# Tuning a minibinder against a DinB family protein

The starting design was a 75-residue minibinder whose helices and long tail lay against a DinB family protein from Flavobacteriaceae. All structures and outcomes here came from computation rather than measurement.

Target sequence: MHISTLKTIEYNNFYHNYIRTLGEVSLLPELKDRKDSIVEIMNSITEFDYGYSYAEGKWTVKQLLLHIVDTERVFQYRAFTFAREEGAMLKGFEQDVYVGNSEASMRTKESLIKEFIAVRDSTLNLFEFLPENAFENSGQVEGVAMSVKAAGFIICGHQKHHENILKDRYLPFMNV

Starting design: MEAIIEAIALLTRAGEFERAYRLLVVAERLAGLVGPGPIRVSPAAEDRLRAMRRGLDAILNDDDEDTPRSDRRRF

The predicted pose of the binder on its target:
């Protein structure tokens, strides 16, 4: 499934900034490539720096990574639900509430990497075995349309967005 | 140059953003990223300085989509 088949009416315009960061990609290859890229980043960061935030009130690396994982679980569930039930109506989620309740400070580097891999592998299995026609199914999130295909590409774009934040705002100031 | 880059990182981690920014400007000039400069830097050091520029610009402009604040966005 190539990104050029994804129309802007298939998702809330709010997500467009995530979609446009991807360039010319296909869903399954992008999910696989993004798995490898972020695991490399996660391994490069020391256990000490997993507690780093770049400014007062900003997420730690642990919180940011759990946010990526939480979001993938939610969007995977949306894709799964809309693939099984055309027109299903789902609620959104409050990302700050989820991060606040995650107890991220108690997590180890190893446990976060393991959880990310488990969730991404589940996402890959879901999309790999969906019937082609299921990718065109859609439902609603907070009353706004979202297709199965859109949910998949948003997982990729959301992760790329946070990878860029890691690369620009966290990584350059580490190892001191 | 490595010492200068380390100082920028330490100042940033200490919340001394304006001082970190001023030192970044000096590092960029010395590295020849803004006009000619006397210090040769590796591609990795150049990439890190450019990332520090983007990071400090974002920090100083309070450009934050992922802060734990009461300003919430439903996904």
């Amino acid at each position: 499934m190539h990104i050029s088949t994804l129309k802007t009416i298939e998702y809330n315009n709010f997500y467009h900034n995530y979609i446009r960061t991807l360039g010319e990609v296909s869903l399954l290859p992008e999910l696989k490539d993004r798995k490898d890229s972020i695991v490399e980043i996660m391994n490069s960061i020391t256990e000490f720096d997993y507690g780093y935030s770049y400014a007062e009130g900003k997420w730690t690396v642990k919180q940011l990574l759990l946010h990526i994982v939480d979001t993938e679980r939610v969007f995977q569930y949306r894709a799964f639900t809309f693939a099984r039930e055309e027109g299903a109506m789902l609620k959104g989620f409050e990302q700050d509430v989820y991060v606040g309740n995650s107890e991220a400070s108690m997590r180890t580097k190893e446990s976060l990497i393991k959880e990310f891999i488990a969730v991404r592998d589940s996402t890959l299995n879901l999309f790999e075995f969906l019937p082609e026609n299921a990718f065109e199914n859609s439902g609603q999130v907070e009353g706004v349309a979202m297709s199965v295909k859109a949910a998949g590409f948003i997982i990729c774009g959301h992760q790329k967005h946070h990878e860029n934040i890691l690369k620009d705002r966290y990584l350059p100031f580490m190892n001191v | 140059m490595e010492a200068i880059i380390e100082a920028i990182a330490l100042l940033t981690r200490a919340g001394e953003f304006e001082r970190a920014y001023r030192l970044l400007v000096v590092a960029e000039r010395l590295a020849g990223l803004v006009g000619p400069g006397p210090i040769r830097v590796s591609p990795a050091a150049e990439d890190r300085l450019r990332a520090m520029r983007r990071g400090l610009d974002a920090i100083l402009n309070d450009d934050d989509e992922d802060t734990p604040r009461s300003d919430r966005r439903r996904f």

The binder's first and third helices gathered around target Pro172 and Phe173. Its tail ran past target Trp59 and ended with binder Phe75 among the target's Phe14, Tyr18 and Phe93.

Each step was compared with the parent sequence, meaning the best design up to that point. Substituted residues always belong to the binder, and their contact partners to the target.

## The loop after the first helix

Step 1 changed Gly15, which had no steady target contact, to Arg. The resulting complex was predicted to be tighter than the starting one, and Arg15 was carried forward. It hydrogen-bonded to target Ser53 and rested against Ala55, suggesting that a side chain here reached surface that glycine left unused.

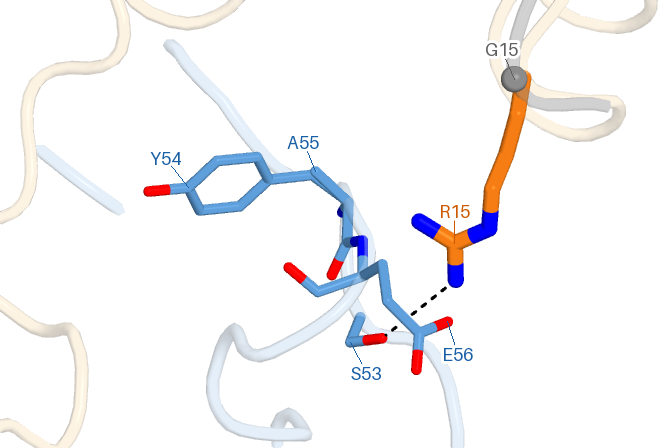
Gly15 to Arg beside target Ser53 to Glu56, with the old residue gray, the new one orange and the target blue. Each close-up shows one of several predicted models, with close polar atoms joined by dashes; the text goes by what most predictions agree on, which may be fewer bonds.

## The tail

Step 2 changed Phe75 to Gly, removing a ring that lay among target Phe14, Tyr15, Tyr18 and Phe93. This variant was predicted to be about as good a binder as the parent sequence, which stayed in place. Gly75 made no lasting contact, but the pose shifted and binder Asp66 found target Tyr18, His67 and Gln95, perhaps compensating.

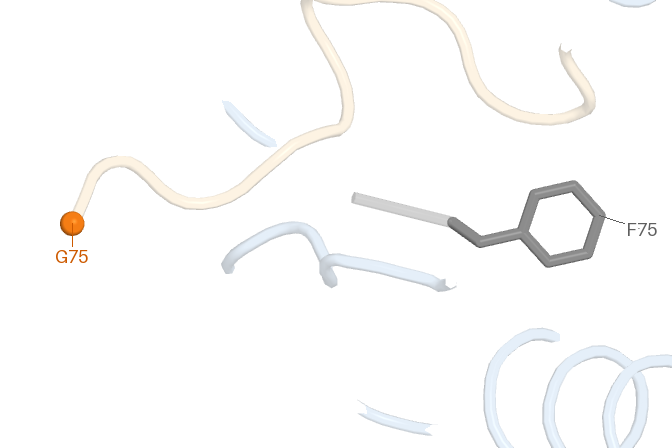
Phe75 to Gly, with the old binder laid onto the new pose.

Step 3 changed Asp66, which touched target Trp59, to Asn, and Pro68, which by then had no steady partner, to Ile. Computationally, this binder bound more favorably than the parent sequence, and both substitutions were kept. Asn66 paired its backbone with that of Trp59 and hydrogen-bonded to Tyr170, while Ile68 paired with the backbone of Gly57. Proline lacks a backbone NH, so replacing it may have helped fasten the tail, although neither substitution was tested alone.

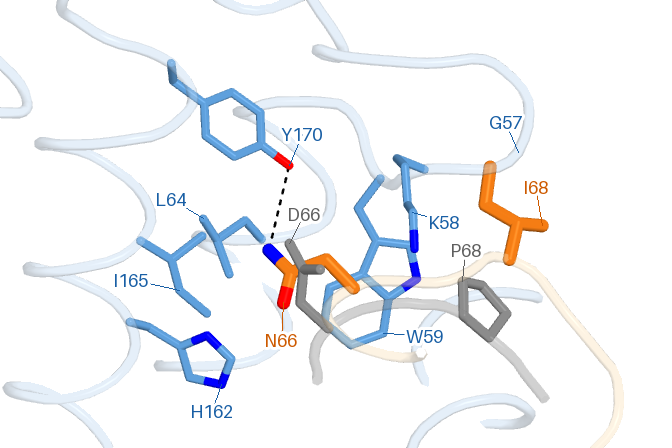
Asp66 to Asn and Pro68 to Ile, with target Gly57, Lys58, Trp59 and Tyr170.

## The third helix and the stretch beyond it

Step 4 changed Met52, which lay against target Pro172 and Phe173, to Phe, and Ala58, against Arg169, to Asp. Carrying both, the binder was greatly impaired in predicted binding and was dropped. It could not be placed reliably on the target, so contacts could not show whether the rigid ring, the new charge or both were responsible.

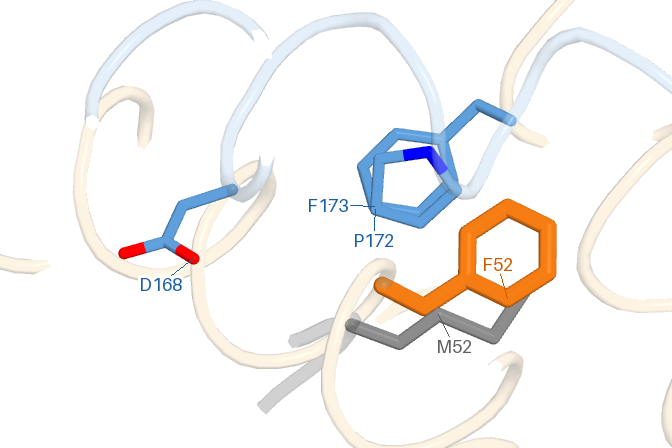
Met52 to Phe, laid onto the earlier pose, near target Asp168, Pro172 and Phe173.

Step 5 changed Asp63, which formed a salt bridge with target Arg169, to Asn. When this entered the parent sequence, modelled binding weakened, so Asp63 stayed. Asn63 kept a backbone hydrogen bond to Lys58 but offered Arg169 only a neutral hydrogen bond. The two side chains are similar in shape, so the lost charge probably mattered.

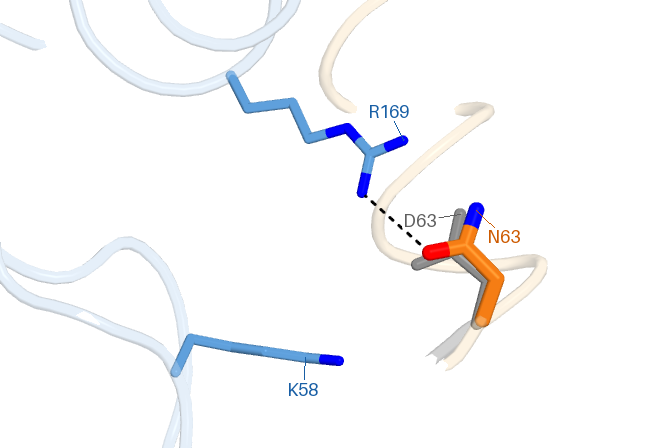
Asp63 to Asn beside target Lys58 and Arg169.

## The end of the tail

Step 6 changed Arg73, which grazed target Phe93 and Glu94, to Glu, and Phe75, in the aromatic pocket, to Tyr. The pair left the predicted stability of the complex about unchanged and was not adopted. Glu73 touched Gln95, while Tyr75 kept Phe14 but lost the backbone bonds to Arg78 and Phe93. The tip's exact arrangement seemed to matter little.

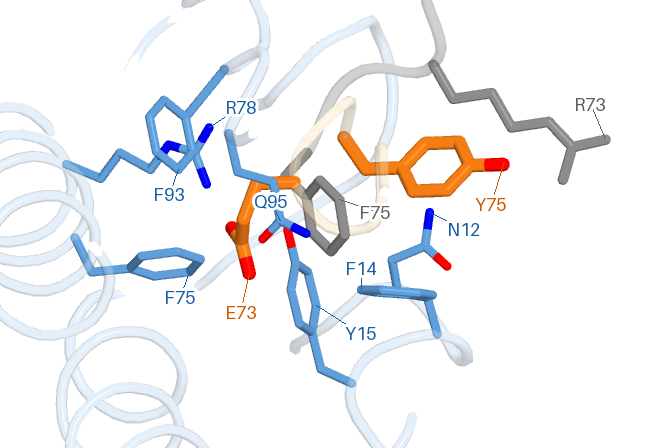
Arg73 to Glu and Phe75 to Tyr, with target Phe14, Tyr15, Arg78, Phe93 and Gln95.

Step 7 changed Arg69 to Lys and Asp71 to Ala. Both original residues brushed target Asp96, and Asp71 also Glu94. The modelled complex was likely no different in strength, so the parent sequence stood. Lys69 still only skimmed Asp96 and Ala71 had no steady partner, consistent with peripheral positions.

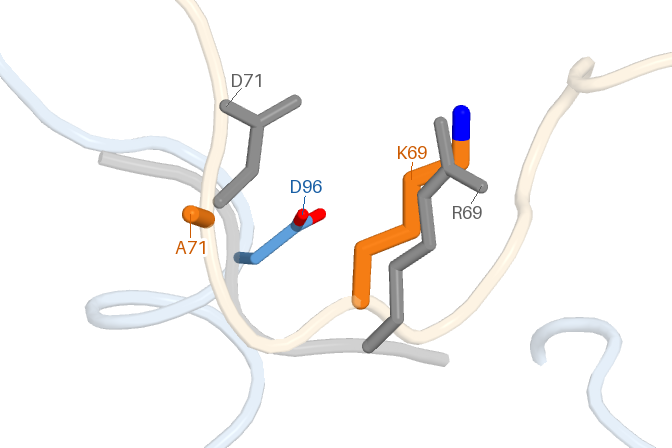
Arg69 to Lys and Asp71 to Ala near target Asp96.

## Around target Tyr52 and Phe173

Step 8 changed Arg13 to Val and Asp64 to Ser. Arg13 had formed a salt bridge with target Asp49 and a hydrogen bond to the Phe173 backbone, whereas Asp64 hardly reached Lys58. Set against the parent sequence, the variant was a much weaker predicted binder and was discarded. Val13 still touched Tyr52 and Phe173 but made neither polar link. That loss was the likelier cause, since Ser64 remained marginal.

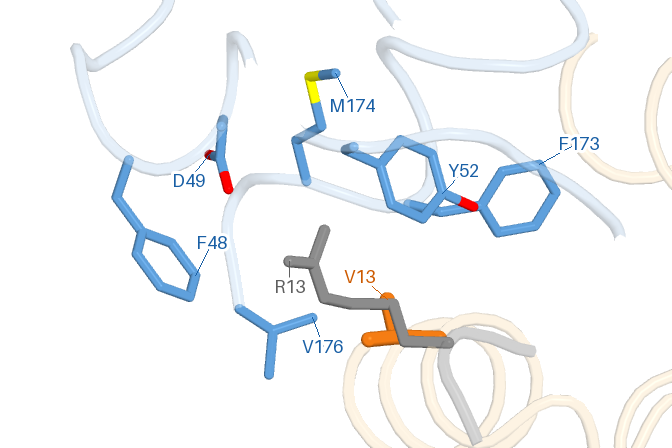
Arg13 to Val among target Asp49, Tyr52, Phe173 and Val176.

Step 9 returned Arg15, which engaged target Ser53, Tyr54 and Ala55, to Gly, and changed Met52, on Pro172 and Phe173, to Phe. Computationally, this binder bound far less favorably and was set aside. No dependable pose emerged. Undoing the first step presumably cost something, but the share due to Phe52 could not be separated.

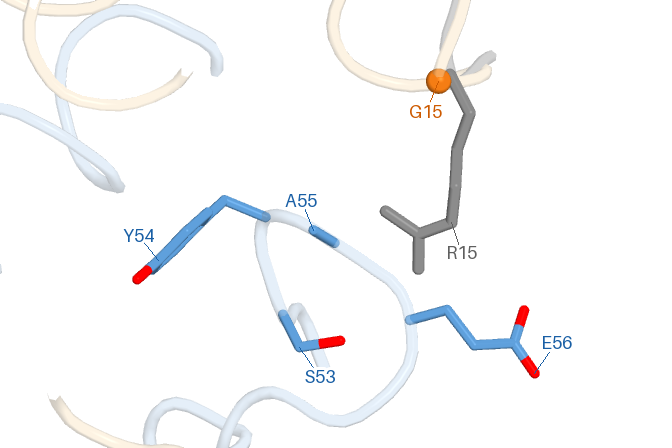
Arg15 to Gly beside target Ser53, Tyr54, Ala55 and Glu56.

Step 10 changed Arg13, the partner of target Asp49, to Met, and Phe75, in the aromatic pocket, to Gln. With both, the binder was impaired in predicted binding, and neither was kept. Met13 lay against Tyr52, Phe173 and Met174 without arginine's polar links, while Gln75 preserved the backbone bonds to Arg78 and Phe93. Because position 75 had tolerated even glycine, the loss of Arg13 was again the likelier explanation.

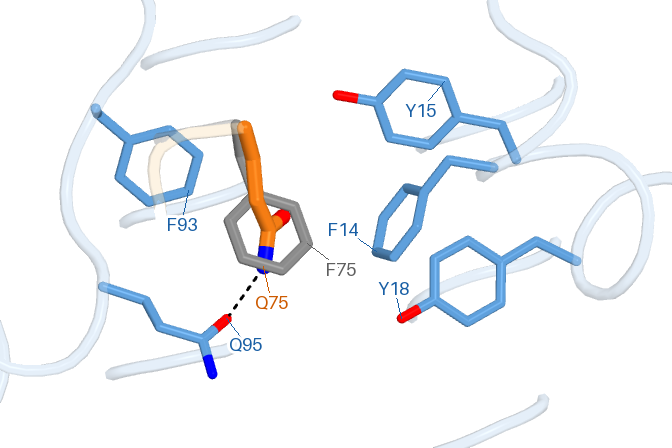
Phe75 to Gln among target Phe14, Tyr15, Tyr18, Phe93 and Gln95.

## Along the target's last helix and its neighboring loops

Step 11 changed Gly55, in the third helix and just within reach of target Asp168 and Arg169, to Glu. When it was introduced, predicted binding weakened sharply, so glycine stayed. The variant had no reliable placement. Plausibly there was too little room for a side chain, particularly an acidic one near Asp168.

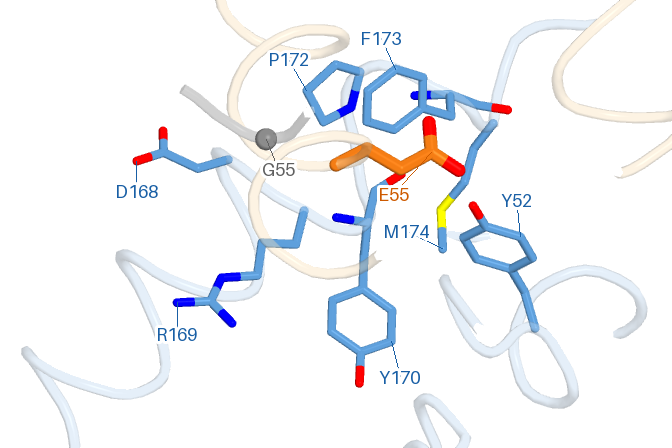
Gly55 to Glu, laid onto the earlier pose, near target Asp168, Arg169, Pro172 and Phe173.

Step 12 changed Asn66, hydrogen-bonded to target Trp59 and Tyr170, to Trp, and Arg69, at the fringe of Asp96, to Lys. Together they destabilized the modelled complex and were rejected. Trp66 leaned on Trp59 and His162 without either hydrogen bond, neighboring tail residues lost backbone bonds, and Lys69 approached the like-charged Lys58. Lys69 had been tolerated in step 7, so the bulky tryptophan more probably unsettled the tail.

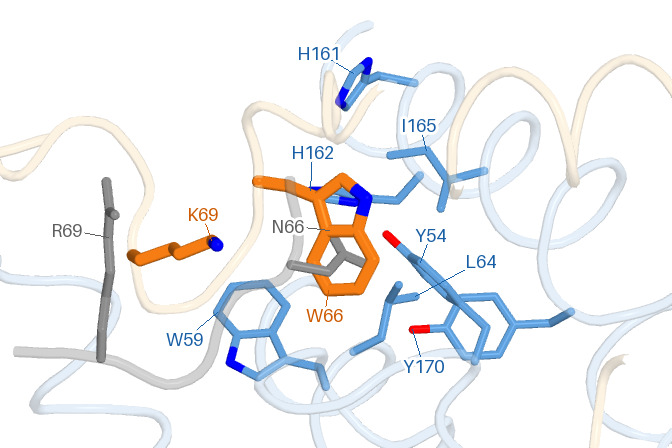
Asn66 to Trp and Arg69 to Lys, with target Trp59, His162, Ile165 and Tyr170.

Step 13 changed Arg48, which lay against target Pro172 and hydrogen-bonded to its backbone, to Ile. The complex was predicted to be looser than with the parent sequence, so Arg48 remained. Ile48 made no steady contact, probably because it was too short, and its side chain could not donate a hydrogen bond.

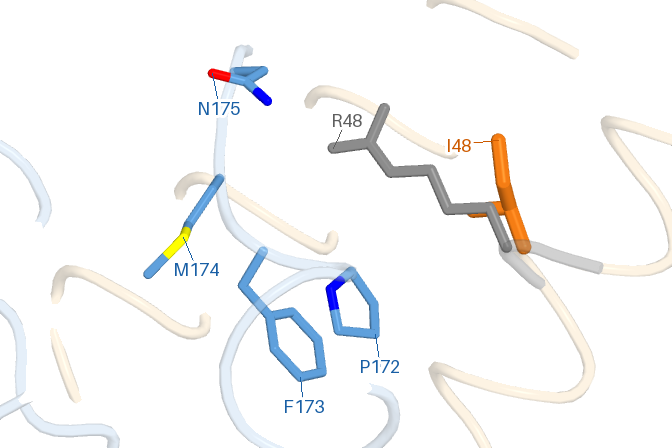
Arg48 to Ile near target Pro172, Phe173, Met174 and Asn175.

Step 14 changed Met52, on target Pro172 and Phe173, to Phe, and Ile68, on Gly57 and Lys58, to Asp. This variant was a far weaker predicted binder than the parent sequence and was not retained. Phe52 kept methionine's partners, but Asp68 moved to Tyr18, Gln95 and His158. The rerouted tail may have hurt, although every variant containing Phe52 fared badly and none isolated it.

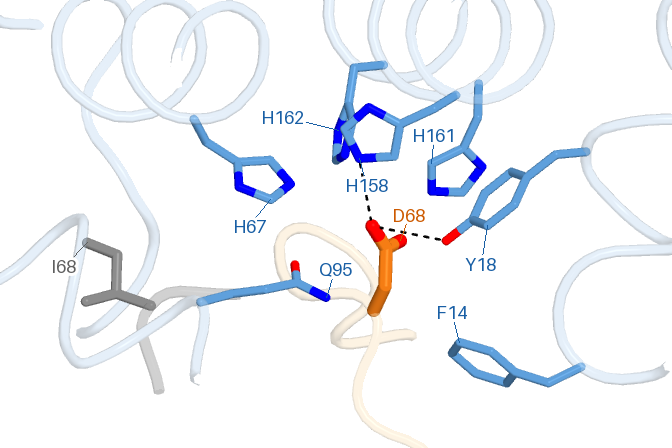
Ile68 to Asp, with the old binder laid onto the new pose, near target Tyr18, Gln95 and His158.

Step 15 changed Leu56, which rested on target Phe173, to Phe, and Arg73, loosely beside Phe93 and Glu94, to Ala. Computationally, this binder bound much less favorably, and the parent sequence stood. No trustworthy pose was available to explain why. Crowding at Phe173 was a reasonable guess, since position 73 had accepted another residue earlier.

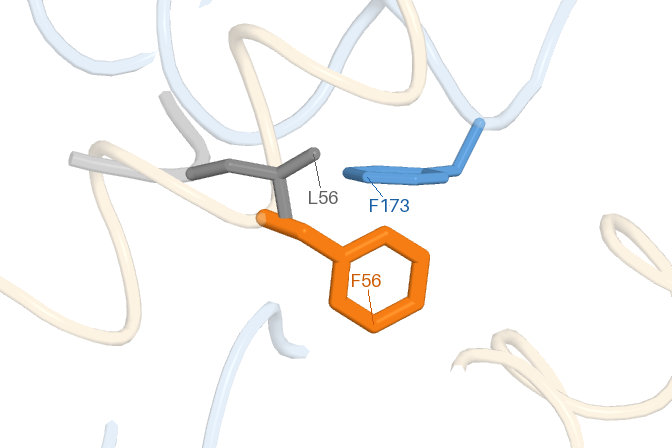
Leu56 to Phe beside target Phe173.

## The first two helices and their connecting loop

Step 16 changed Glu6, which grazed target Val176, to Thr, and Phe17, which lay on Ala55, to His. Carrying both, the binder was improved in predicted binding and became the parent sequence. Thr6 remained marginal, while His17 kept Ala55 and added a hydrogen bond to the Tyr54 backbone. Binder Arg15 exchanged its own bond to that backbone for a salt bridge with target Glu56. A polar ring probably suited this loop, though a contribution from Thr6 could not be excluded.

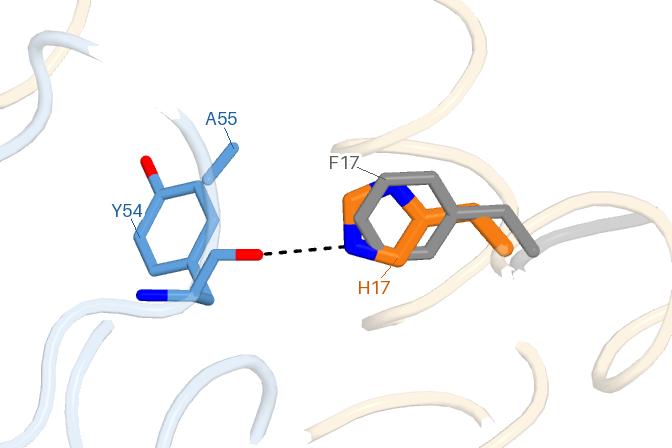
Phe17 to His beside target Tyr54 and Ala55.

Step 17 changed Leu10, which touched target Val176, to Pro. When this entered the parent sequence, modelled binding was greatly weakened, so leucine stayed. Pro10 lost the contact and, being unable to donate a backbone hydrogen bond, may also have distorted the helix carrying binder Arg13.

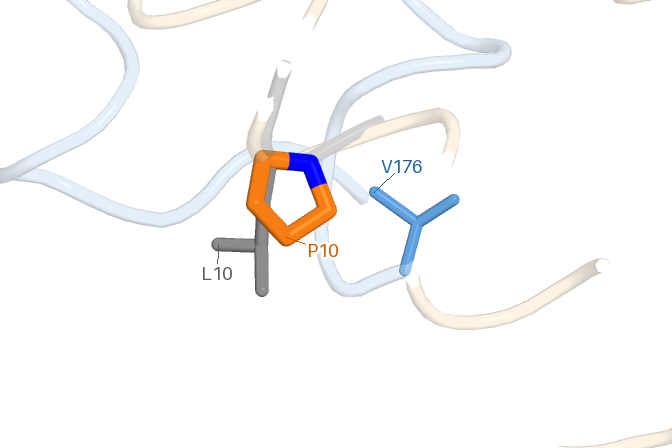
Leu10 to Pro near target Val176.

Step 18 changed Arg15, then engaging target Ser53, Ala55 and Glu56, to Met. The substitution left the predicted stability of the complex essentially unchanged and was not adopted. Met15 lay against Tyr54 and Ala55 without arginine's polar bonds, suggesting that covering this loop mattered more than charge.

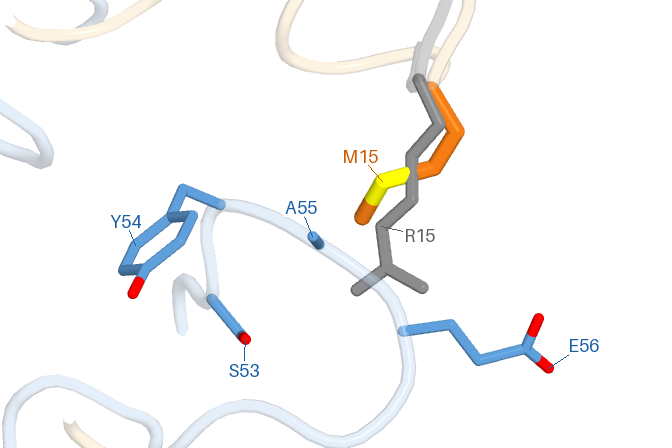
Arg15 to Met beside target Ser53, Tyr54, Ala55 and Glu56.

## The whole interface

The best design came from step 16 and was predicted to bind far better than the start. It carried Glu6 to Thr, Gly15 to Arg, Phe17 to His, Asp66 to Asn and Pro68 to Ile.

Final design: MEAIITAIALLTRAREHERAYRLLVVAERLAGLVGPGPIRVSPAAEDRLRAMRRGLDAILNDDDENTIRSDRRRF

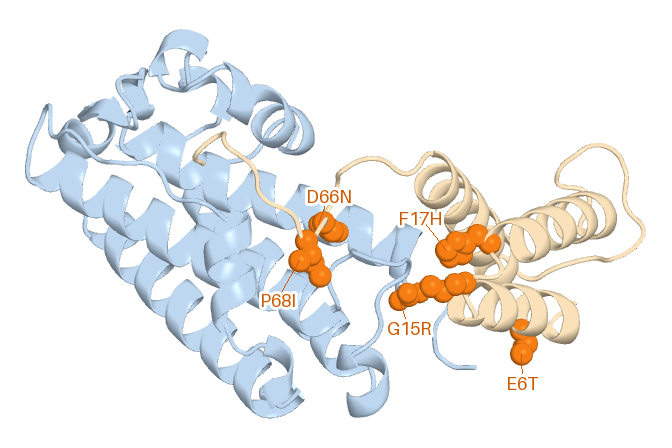
The final complex, with the target pale blue, the binder pale orange and the side chains that differ from the start as orange spheres.

The predictions favored a binder that surrounded target Pro172 and Phe173 with nonaromatic hydrophobic residues, Met52 and Leu56, flanked by the long hydrogen-bond donors Arg13 and Arg48. Along the target loop from Ser53 to Trp59, they favored a long side chain at binder position 15, either Arg or Met, and designs bearing His17, Asn66 and Ile68, which bonded to the target's backbone. Binder position 63 did better with a negative charge facing target Arg169.

They disfavored proline at binder position 10, glutamate in place of Gly55 and, on the evidence of paired substitutions only, bulky rings at 52, 56 or 66 and an acid at 68. The tail's end was permissive: binder Phe75 looked like an anchor, yet it could be replaced by glycine at little predicted cost.